# Mutating a nanobody against a Sporosarcina YpoC-like protein

The surface this nanobody covers is formed by two helical stretches and the short loop between them, where glutamates and amide side chains surround a few hydrophobic residues. It belongs to a YpoC-like domain-containing protein from Sporosarcina.

Target sequence: MNRFSKDLLKPYFEPWDNVKEAIEQMYEENNPGKIEQMEQSIQQYIQLLEYGGTEINDLTGKNEYILLPLNGSERLEFIKKQIHSRYAFVQLSALFDETRKKAARLSVTH

Starting nanobody sequence: EVQLVESGGGVVQPGGSLRLSCVASRIIPRLGIAAWYRQTPGNQRDWLATINIEGVKSYADSVKGRFTVSRDNAKNTVYLQMNSLRPEDTALYYCRDMKTGYWGQGTLVTVSS

Predicted complex (target, then binder):
């Protein structure tokens, strides 16, 4: 079973899948509890990236997370800086979705 | 039919303690994020505390240090431990599933001599 299989990735996506609709509601209501929930979800996203591992970027020569989407490092930093804004939720949701699609592609090619 | 059932309310003297429970039915098979609120007559429901399935918690300033939220995922149950109760804590207490927006019927807490 390759490391990008749905079964192996389930523990890394399931926490987000279980809470994302509730967090969206908390932003709509401006519930103060949204911040701790978003901080936990960002940590879960980073753990997903760490599980996916790194590879050398041929253009920069640096290790980059295999599962990180285009411009993902910059997007993640803006999410942390904008955490009080609904924009942070929208961007984190997009990162999770893009990472899911990338992992699915990688699981099929192996 | 009601999807959440609160219990544990009652009459207690100032400085006392109560533990509220919120049990979710099969229609809410897993409380992802649950929250506690309270309401006095003529006012909107005030948020008190939130807890997610992994135990990450947050509290309103008015109850921080006196109230503790917890959960038992095997029982699909969330608790509110209320210590150092004051007369101003007298209210109807609700739990809410933040995913569905469902409320329970509430449990009454009265703090008086």
């Amino acid at each position: 079973m390759n490391r990008f299989s749905k079964d192996l990735l389930k523990p890394y996506f399931e926490p987000w899948d279980n809470v994302k609709e509730a967090i969206e509601q908390m932003y709509e209501e401006n519930n103060p509890g949204k911040i701790e929930q978003m901080e936990q979800s960002i940590q879960q996203y980073i753990q997903l990236l760490e599980y996916g591992g790194t590879e050398i970027n041929d253009l920069t020569g640096k290790n980059e997370y295999i599962l990180l989407p285009l411009n993902g490092s910059e997007r993640l930093e803006f999410i942390k800086k904008q955490i009080h804004s609904r924009y942070a939720f929208v961007q984190l949701s997009a990162l999770f979705d893009e990472t899911r699609k990338k992992a699915a592609r990688l699981s099929v090619t192996h | 039919e009601v999807q959440l059932v609160e219990s544990g309310g009652g009459v207690v003297q100032p400085g006392g303690s109560l533990r509220l429970s919120c049990v979710a039915s099969r229609i809410i098979p897993r409380l992802g994020i649950a929250a506690w609120y309270r309401q006095t007559p003529g006012n909107q429901r005030d948020w008190l505390a939130t807890i997610n399935i992994e135990g990450v918690k947050s509290y309103a300033d008015s109850v921080k240090g006196r109230f503790t939220v917890s959960r038992d995922n095997a029982k699909n149950t969330v608790y509110l431990q209320m210590n150092s109760l004051r007369p101003e804590d007298t209210a109807l207490y609700y739990c809410r599933d933040m995913k569905t927006g469902y409320w329970g019927q509430g449990t009454l807490v009265t703090v008086s001599s």

All structures and binding outcomes here are computed predictions, and none has been measured. Numbering runs sequentially along each chain and follows no antibody scheme.

At the start, binder Ile33 lies against target Val19, Ala22, Met26 and Gln37. The binder's CDR2 loop runs along target Glu36, Gln37 and Gln40, while its CDR3 reaches target Glu21 and Glu29. Each mutant is made from, and compared with, the best design so far, which we call the incumbent.

## Glu54→Leu

From what the model says, Glu54→Leu likely has little effect on binding. Binder Glu54, in CDR2, only grazes target Gln40 and Gln44, and leucine does much the same while also brushing Pro15. The position seems too peripheral for a hydrophobic side chain to bury useful surface. The incumbent stays.

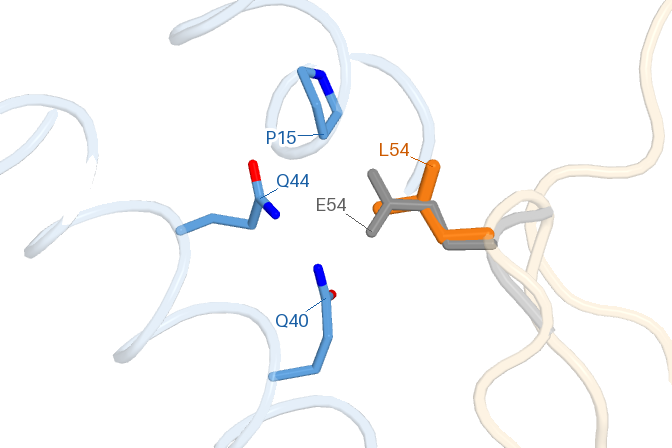
Glu54→Leu near target Pro15, Gln40 and Gln44, with the old side chain gray, the new one orange and target residues blue. These views use one predicted model apiece and draw its polar contacts as dashes; only those that persist from model to model count as bonds in the text.

## Ser58→Ala

When Ser58→Ala is introduced, the predicted complex is about as tight as before. Both serine and alanine at this CDR2 position rest against target Glu36, so the hydroxyl appears dispensable. With no clear gain, the mutation is left behind.

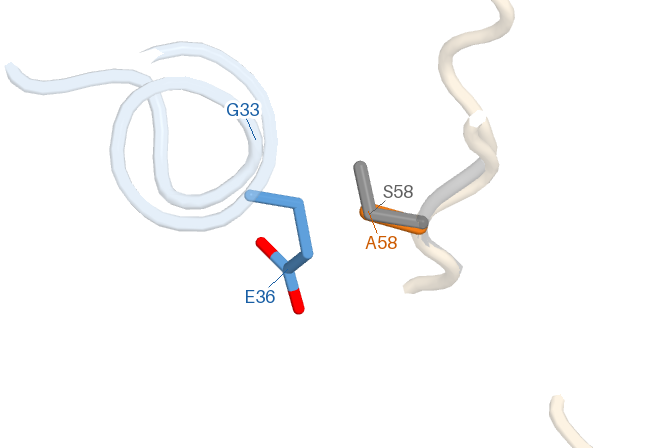
Ser58→Ala beside target Gly33 and Glu36.

## Gly32→Leu, Val56→Ser and Lys57→Ser

Within the binder, combining Gly32→Leu, Val56→Ser and Lys57→Ser decreases predicted affinity. In the incumbent, Gly32 skims target Asn18 and Val19, Lys57 skims Glu36, and Val56 lies against Glu36 and Gln40 with a backbone hydrogen bond to Gln37. Serine would supply less packing surface than valine, but the mutant cannot be placed reliably and the cause is unresolved. It is dropped.

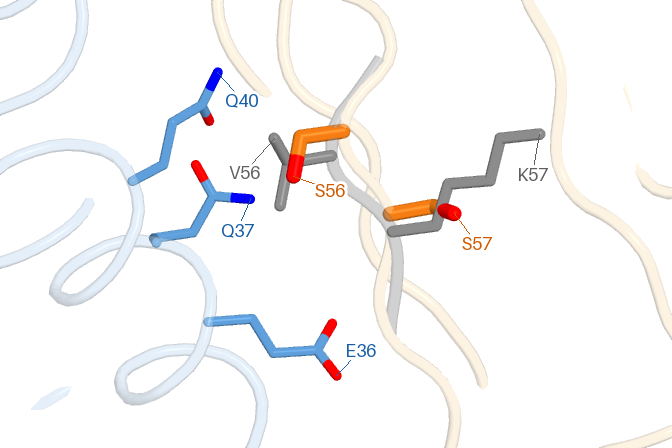
Val56→Ser and Lys57→Ser with target Glu36, Gln37 and Gln40.

## Asn52→Thr

With Asn52→Thr, computed affinity falls sharply. Binder Asn52, in CDR2, both leans on target Gln37 and hydrogen-bonds to it. The mutant has no dependable binding geometry, but a shorter, branched threonine plausibly cannot reproduce that fit. Asparagine stays.

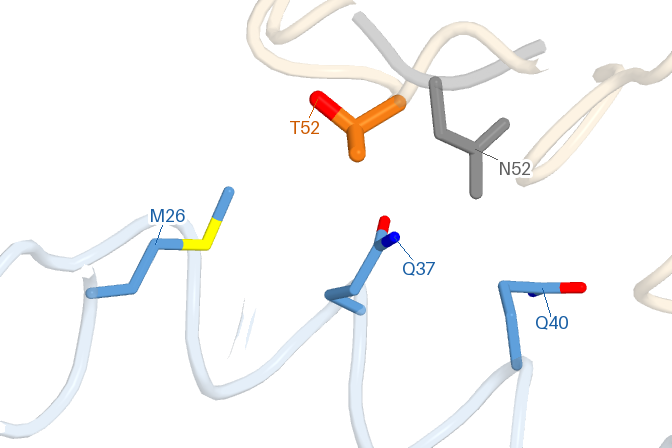
Asn52→Thr among target Met26, Gln37 and Gln40.

## Arg30→Leu

Once Arg30→Leu is in place, the binder is expected to bind much as before. Its CDR1 arginine forms a salt bridge with target Glu14, whereas leucine merely brushes Asn18. That ion pair seems to be worth little, as is common at a solvent-exposed rim. The incumbent is unchanged.

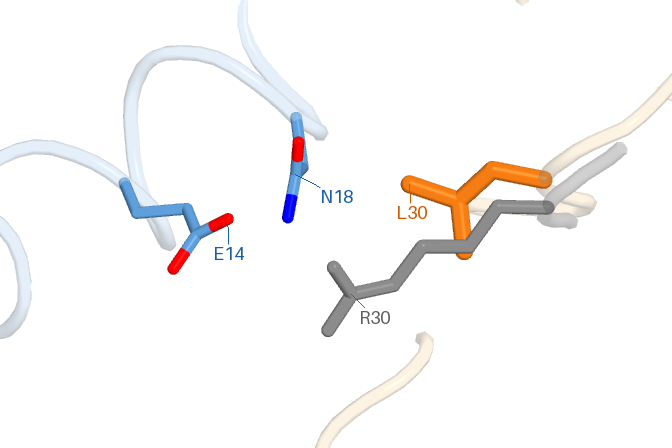
Arg30→Leu near target Glu14 and Asn18.

## Arg30→Ser, Arg96→His and Lys99→Asn

The model says that Arg30→Ser, Arg96→His and Lys99→Asn together likely diminish binding greatly, and the mutant is discarded. These binder residues originally form salt bridges with target Glu14, Glu29 and Glu21, respectively. No trustworthy complex emerges. Since leucine is tolerated at position 30, suspicion falls on the CDR3 charges, though neither is tested alone here.

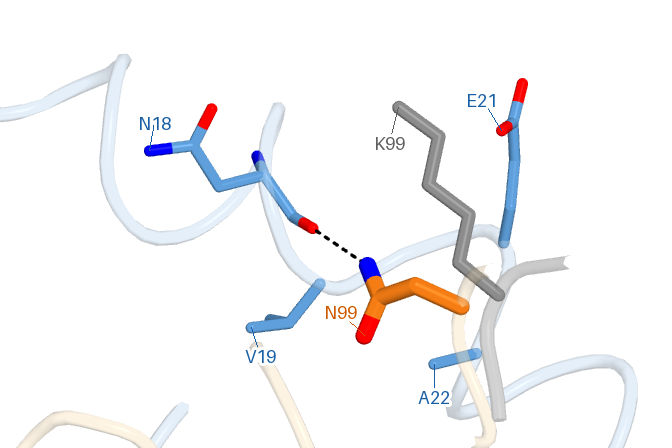
Lys99→Asn with target Asn18, Val19, Glu21 and Ala22.

## Gly32→Trp, Ser58→Thr and Arg96→Tyr

When Gly32→Trp, Ser58→Thr and Arg96→Tyr are introduced, the modelled complex is much weaker. The binder gains bulk near target Asn18 and Val19, adds a branch beside Glu36, and loses the charge that pairs with Glu29. Any of these could hurt, and the predicted arrangement is too uncertain to say which. None is kept.

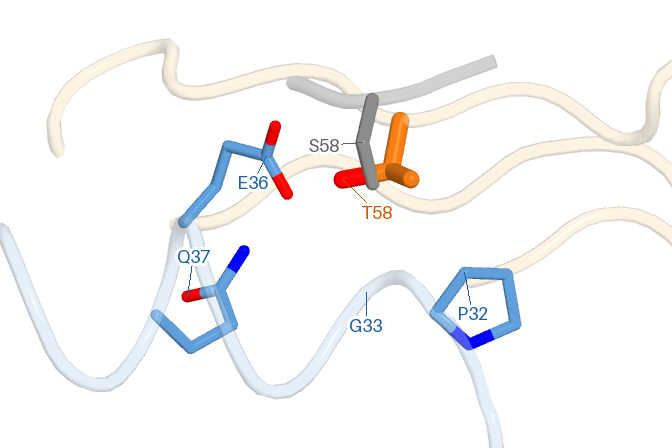
Ser58→Thr with target Pro32, Gly33, Glu36 and Gln37.

## Ser58→Thr

Within the binder, Ser58→Thr alone decreases predicted affinity. Serine sits against target Glu36, and with threonine the model finds no convincing placement. Given that alanine is tolerated, the likely problem is an extra methyl group where space is short. The incumbent stands.

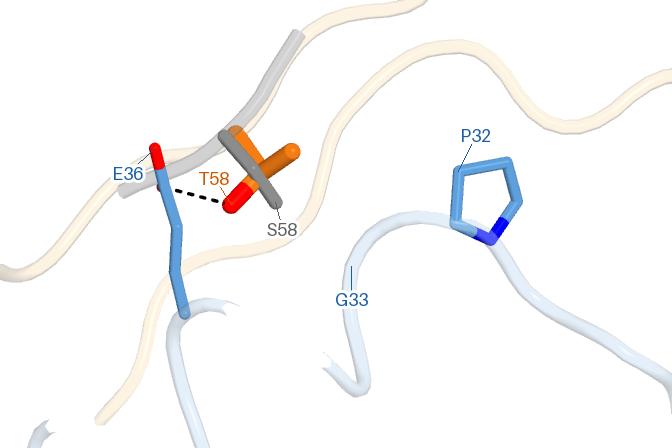
Ser58→Thr beside target Pro32, Gly33 and Glu36.

## Asn52→Thr, Glu54→Thr and Val56→Asn

With Asn52→Thr, Glu54→Thr and Val56→Asn, expected affinity falls steeply. All three alter the binder loop facing target Gln37 and Gln40, and the new contacts cannot be read with confidence. Asn52→Thr carries a large penalty by itself, so this tells us little about its companions. The mutant is set aside.

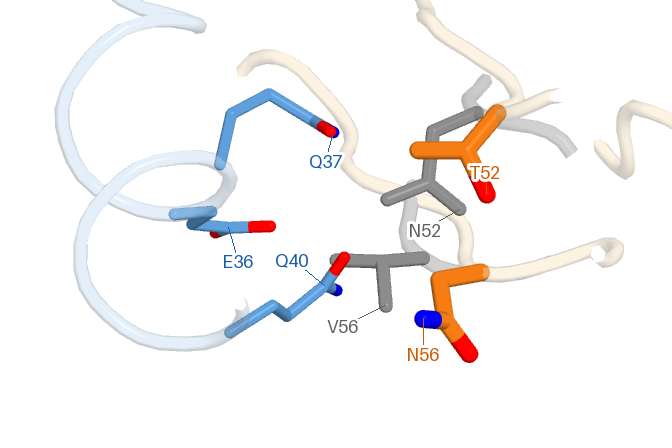
Val56→Asn and Asn52→Thr with target Glu36, Gln37 and Gln40.

## Ile33→Asn, Thr50→Tyr and Arg96→Lys

Once Ile33→Asn, Thr50→Tyr and Arg96→Lys are made, the binder is predicted to hold the target more loosely. Asparagine puts a polar group where isoleucine covers target Val19, Ala22 and Met26. Tyrosine needs far more room than the threonine touching Met26, and lysine keeps the charge facing Glu29 but shortens its reach. Without a reliable structure these remain candidate explanations, and the incumbent stays.

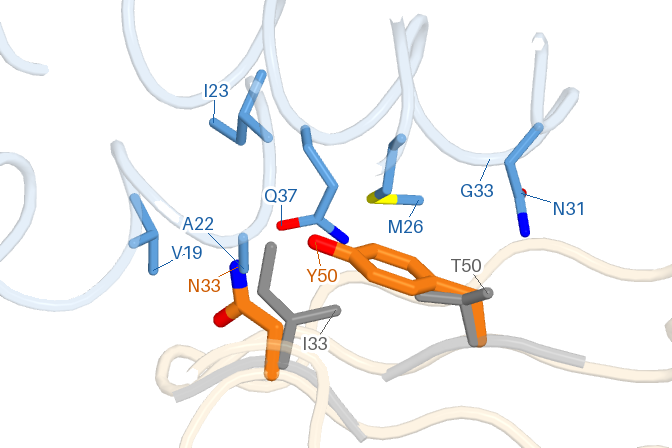
Thr50→Tyr and Ile33→Asn, laid onto the incumbent's pose, near target Val19, Ala22, Met26 and Gln37.

## Ile33→Ser, Glu54→Lys and Arg96→Lys

According to the model, Ile33→Ser, Glu54→Lys and Arg96→Lys together likely weaken binding severely, and they are not retained. Again the binder trades its hydrophobic contact with target Val19 and Ala22 for a polar residue, and again the docking is uncertain. Because this mutant shares Arg96→Lys with the previous one, we cannot pin the loss on position 33.

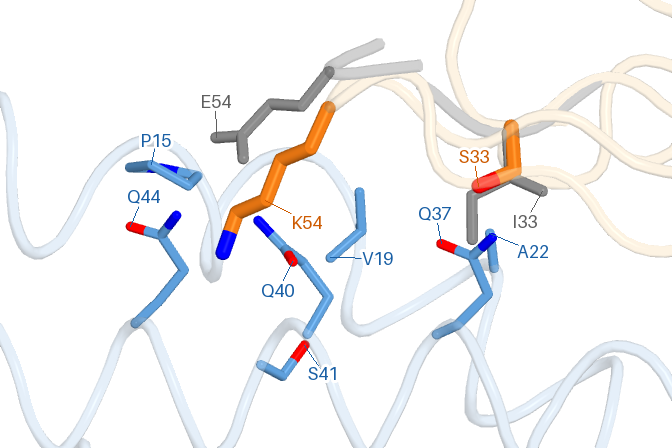
Ile33→Ser and Glu54→Lys, laid onto the incumbent's pose, near target Val19, Ala22, Gln37, Gln40 and Gln44.

## Gly32→Leu, Ile33→Val and Thr50→Asn

When Gly32→Leu, Ile33→Val and Thr50→Asn are introduced, the predicted complex is tighter. Binder Leu32 settles against target Asn18, which glycine hardly reached. Val33 keeps the hydrophobic contact with Val19 and Ala22 but gives up Met26 and Gln37. Asn50 only skims Met26 and its neighbours, while binder Met98 now packs against that methionine.

This looks like a redistribution of packing, although no single mutation can take the credit. The triple mutant becomes the incumbent.

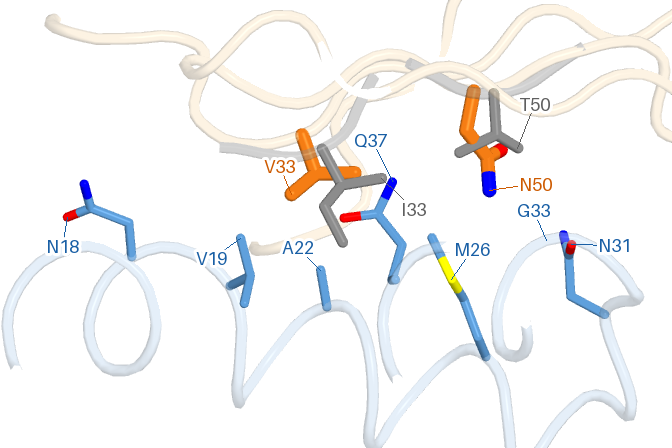
Ile33→Val and Thr50→Asn among target Val19, Ala22, Met26, Asn31, Gly33 and Gln37.

## Ser58→Gly

Within the binder, Ser58→Gly increases predicted affinity. Glycine makes only faint contact with target Glu36, and binder Met98 eases off Met26, but binder Asn50 gains a hydrogen bond to the backbone of target Gly33. Removing the side chain may let CDR2 sit closer to the helix, which fits alanine being neutral and threonine costly. Gly58 joins the incumbent.

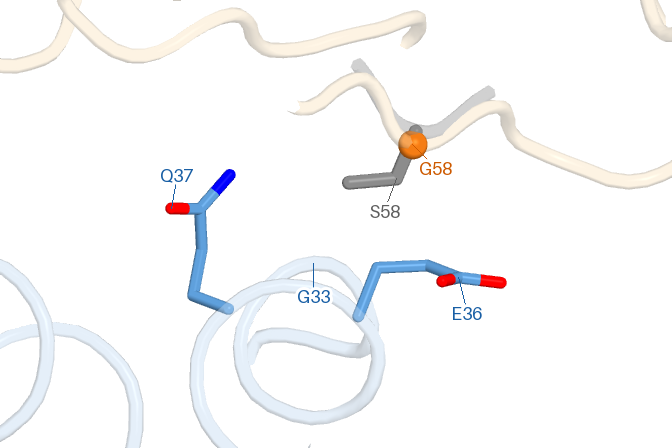
Ser58→Gly beside target Gly33, Glu36 and Gln37.

## Leu32→Ile

With Leu32→Ile, modelled affinity falls markedly. Isoleucine still meets target Asn18 and adds Val19, but binder Val33 and Asn52 both lose their packing against Val19. Binder Asn50 and Met98 gain contact with target Met26, apparently without compensating. Branching close to the backbone may displace better-fitting neighbours. Leucine stays.

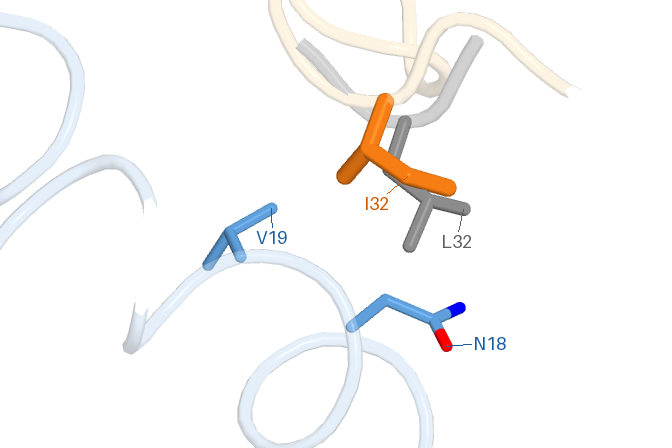
Leu32→Ile against target Asn18 and Val19.

## Val56→Tyr

Once Val56→Tyr is in place, the binder is expected to bind much more loosely. Tyrosine still lies against target Gln40, but the backbone hydrogen bond to Gln37 disappears, even as binder Asn50 and Met98 pick up Met26. The large ring probably pushes the CDR2 main chain out of bonding position. Valine is retained.

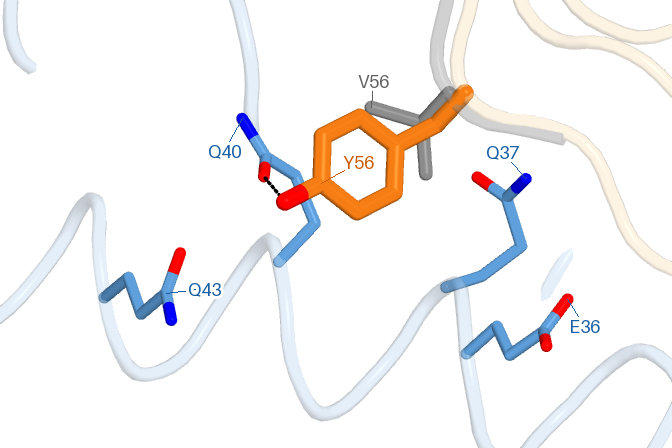
Val56→Tyr with target Glu36, Gln37, Gln40 and Gln43.

## Met98→Thr

From what the model says, Met98→Thr likely diminishes binding greatly. In the incumbent this CDR3 methionine only lightly touches target Ala22, Gln25, Met26, Glu29 and Asn31, and the mutant gives no credible complex. Such light contacts do not readily explain the loss, though a long, flexible side chain may fill space that threonine cannot. Methionine stays.

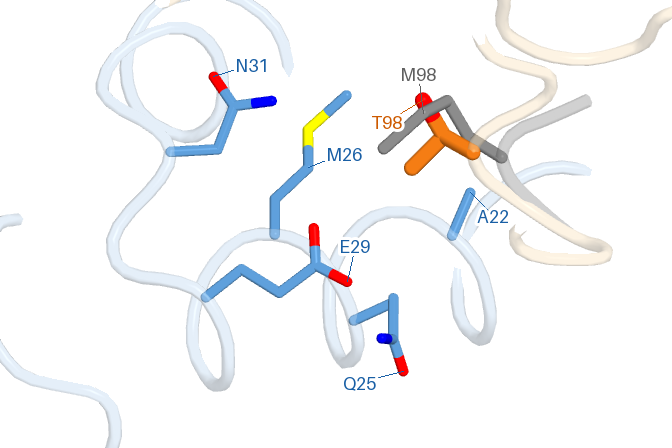
Met98→Thr among target Ala22, Gln25, Met26, Glu29 and Asn31.

## Arg96→Tyr

When Arg96→Tyr is introduced alone, the computed complex is far weaker. The binder exchanges its salt bridge with target Glu29 for a hydrogen bond to Gln25. Binder Tyr37 also loses its bond to target Asn31, and Asn50 its bond to Gly33, despite some added packing by Val56 and Met98. The arginine seems to hold the surrounding polar network in register, and it is kept.

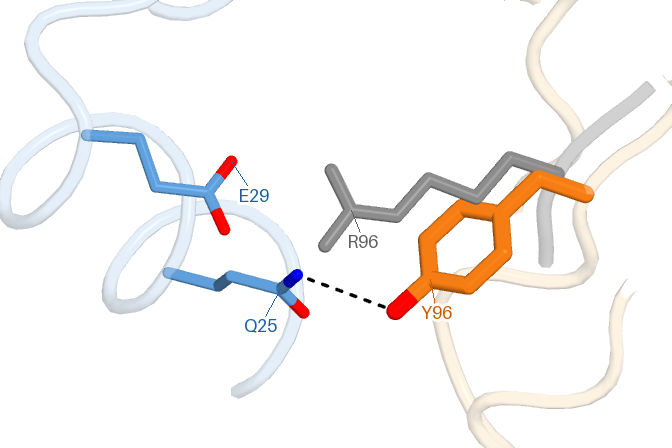
Arg96→Tyr with target Gln25 and Glu29.

## Arg30→Lys, Glu54→Pro and Gly58→Ala

Within the binder, Arg30→Lys, Glu54→Pro and Gly58→Ala together decrease predicted affinity substantially. Position 30, by now only brushing target Asn18, loses steady contact, while Pro54 grazes Gln40 and Ala58 presses on Glu36. Binder Tyr37 and Asn52 find new hydrogen bonds to target Glu29 and Gln40, but Asn50 loses its bond to Gly33 and Val56 its bond to Gln37. The restored methyl or the rigid proline could each unseat CDR2. The incumbent stays.

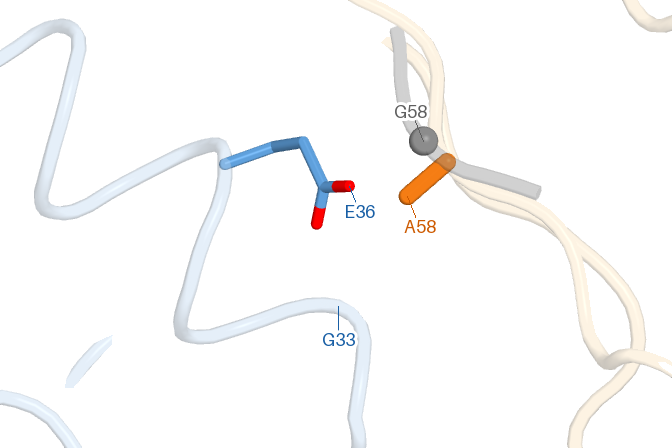
Gly58→Ala beside target Gly33 and Glu36.

## Asn52→Tyr

With Asn52→Tyr, expected affinity drops sharply. Tyrosine preserves the packing against target Val19 and Gln37 and even hydrogen-bonds to Gln37, but the whole binder shifts. Binder Asn50 loses its bond to target Gly33, and Val56 lets go of Gln37 and Gln40, although Met98 gains Ala22. Taken with the threonine result, this suggests that shape matters here as well as hydrogen bonding. The mutation is rejected.

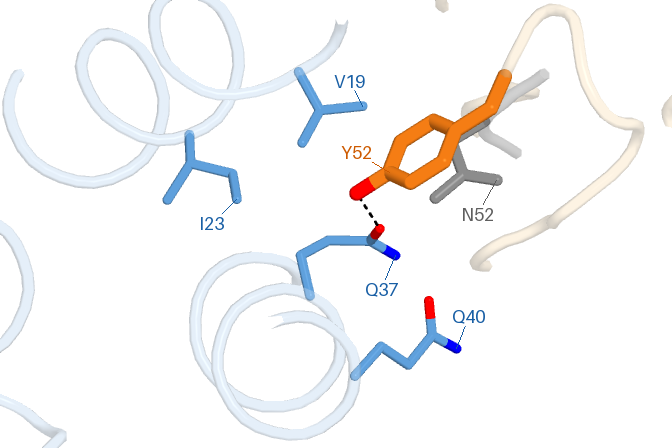
Asn52→Tyr among target Val19, Ile23, Gln37 and Gln40.

## What this target wants from a binder

The best design carries Gly32→Leu, Ile33→Val, Thr50→Asn and Ser58→Gly. It is predicted to bind far better than the starting nanobody, with a confidently modelled interface.

Final sequence: EVQLVESGGGVVQPGGSLRLSCVASRIIPRLLVAAWYRQTPGNQRDWLANINIEGVKGYADSVKGRFTVSRDNAKNTVYLQMNSLRPEDTALYYCRDMKTGYWGQGTLVTVSS

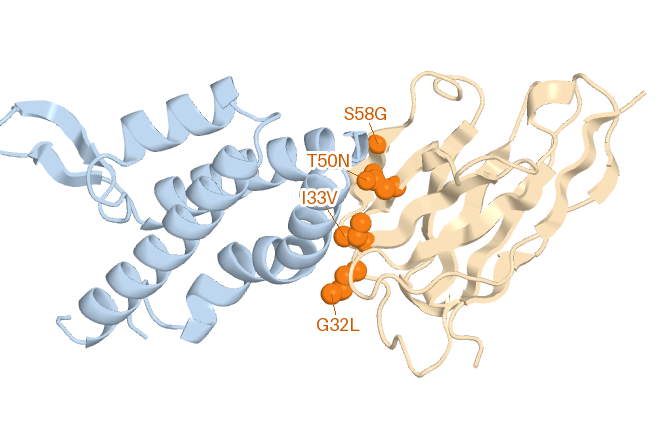
The final complex, with the target pale blue, the binder pale orange and side chains that differ from the start as orange spheres.

Against target Asn18, Val19 and Ala22, the predictions favor modest aliphatic side chains: leucine at binder position 32 and valine at 33. Along the other helix they favor a compact CDR2, with Asn50 bonding to the backbone of target Gly33, Asn52 and the Val56 backbone bonding to Gln37, and glycine at 58 leaving room beside Glu36.

In CDR3 they favor arginine at 96, paired with target Glu29, and methionine at 98. Binder Lys99 lies against target Glu21, and framework Tyr37 and Trp47 cover target Asn31 through Gly33, though none of these three is tested alone. Binder positions 30 and 54 look peripheral, each accepting leucine in the starting design.

The predictions argue against isoleucine at 32, threonine at 52, 58 or 98, and tyrosine at 52, 56 or 96. On this surface, a new contact appears to be a poor trade when it costs the hydrogen bonds to target Gly33 and Gln37 or disturbs the packing around Val19.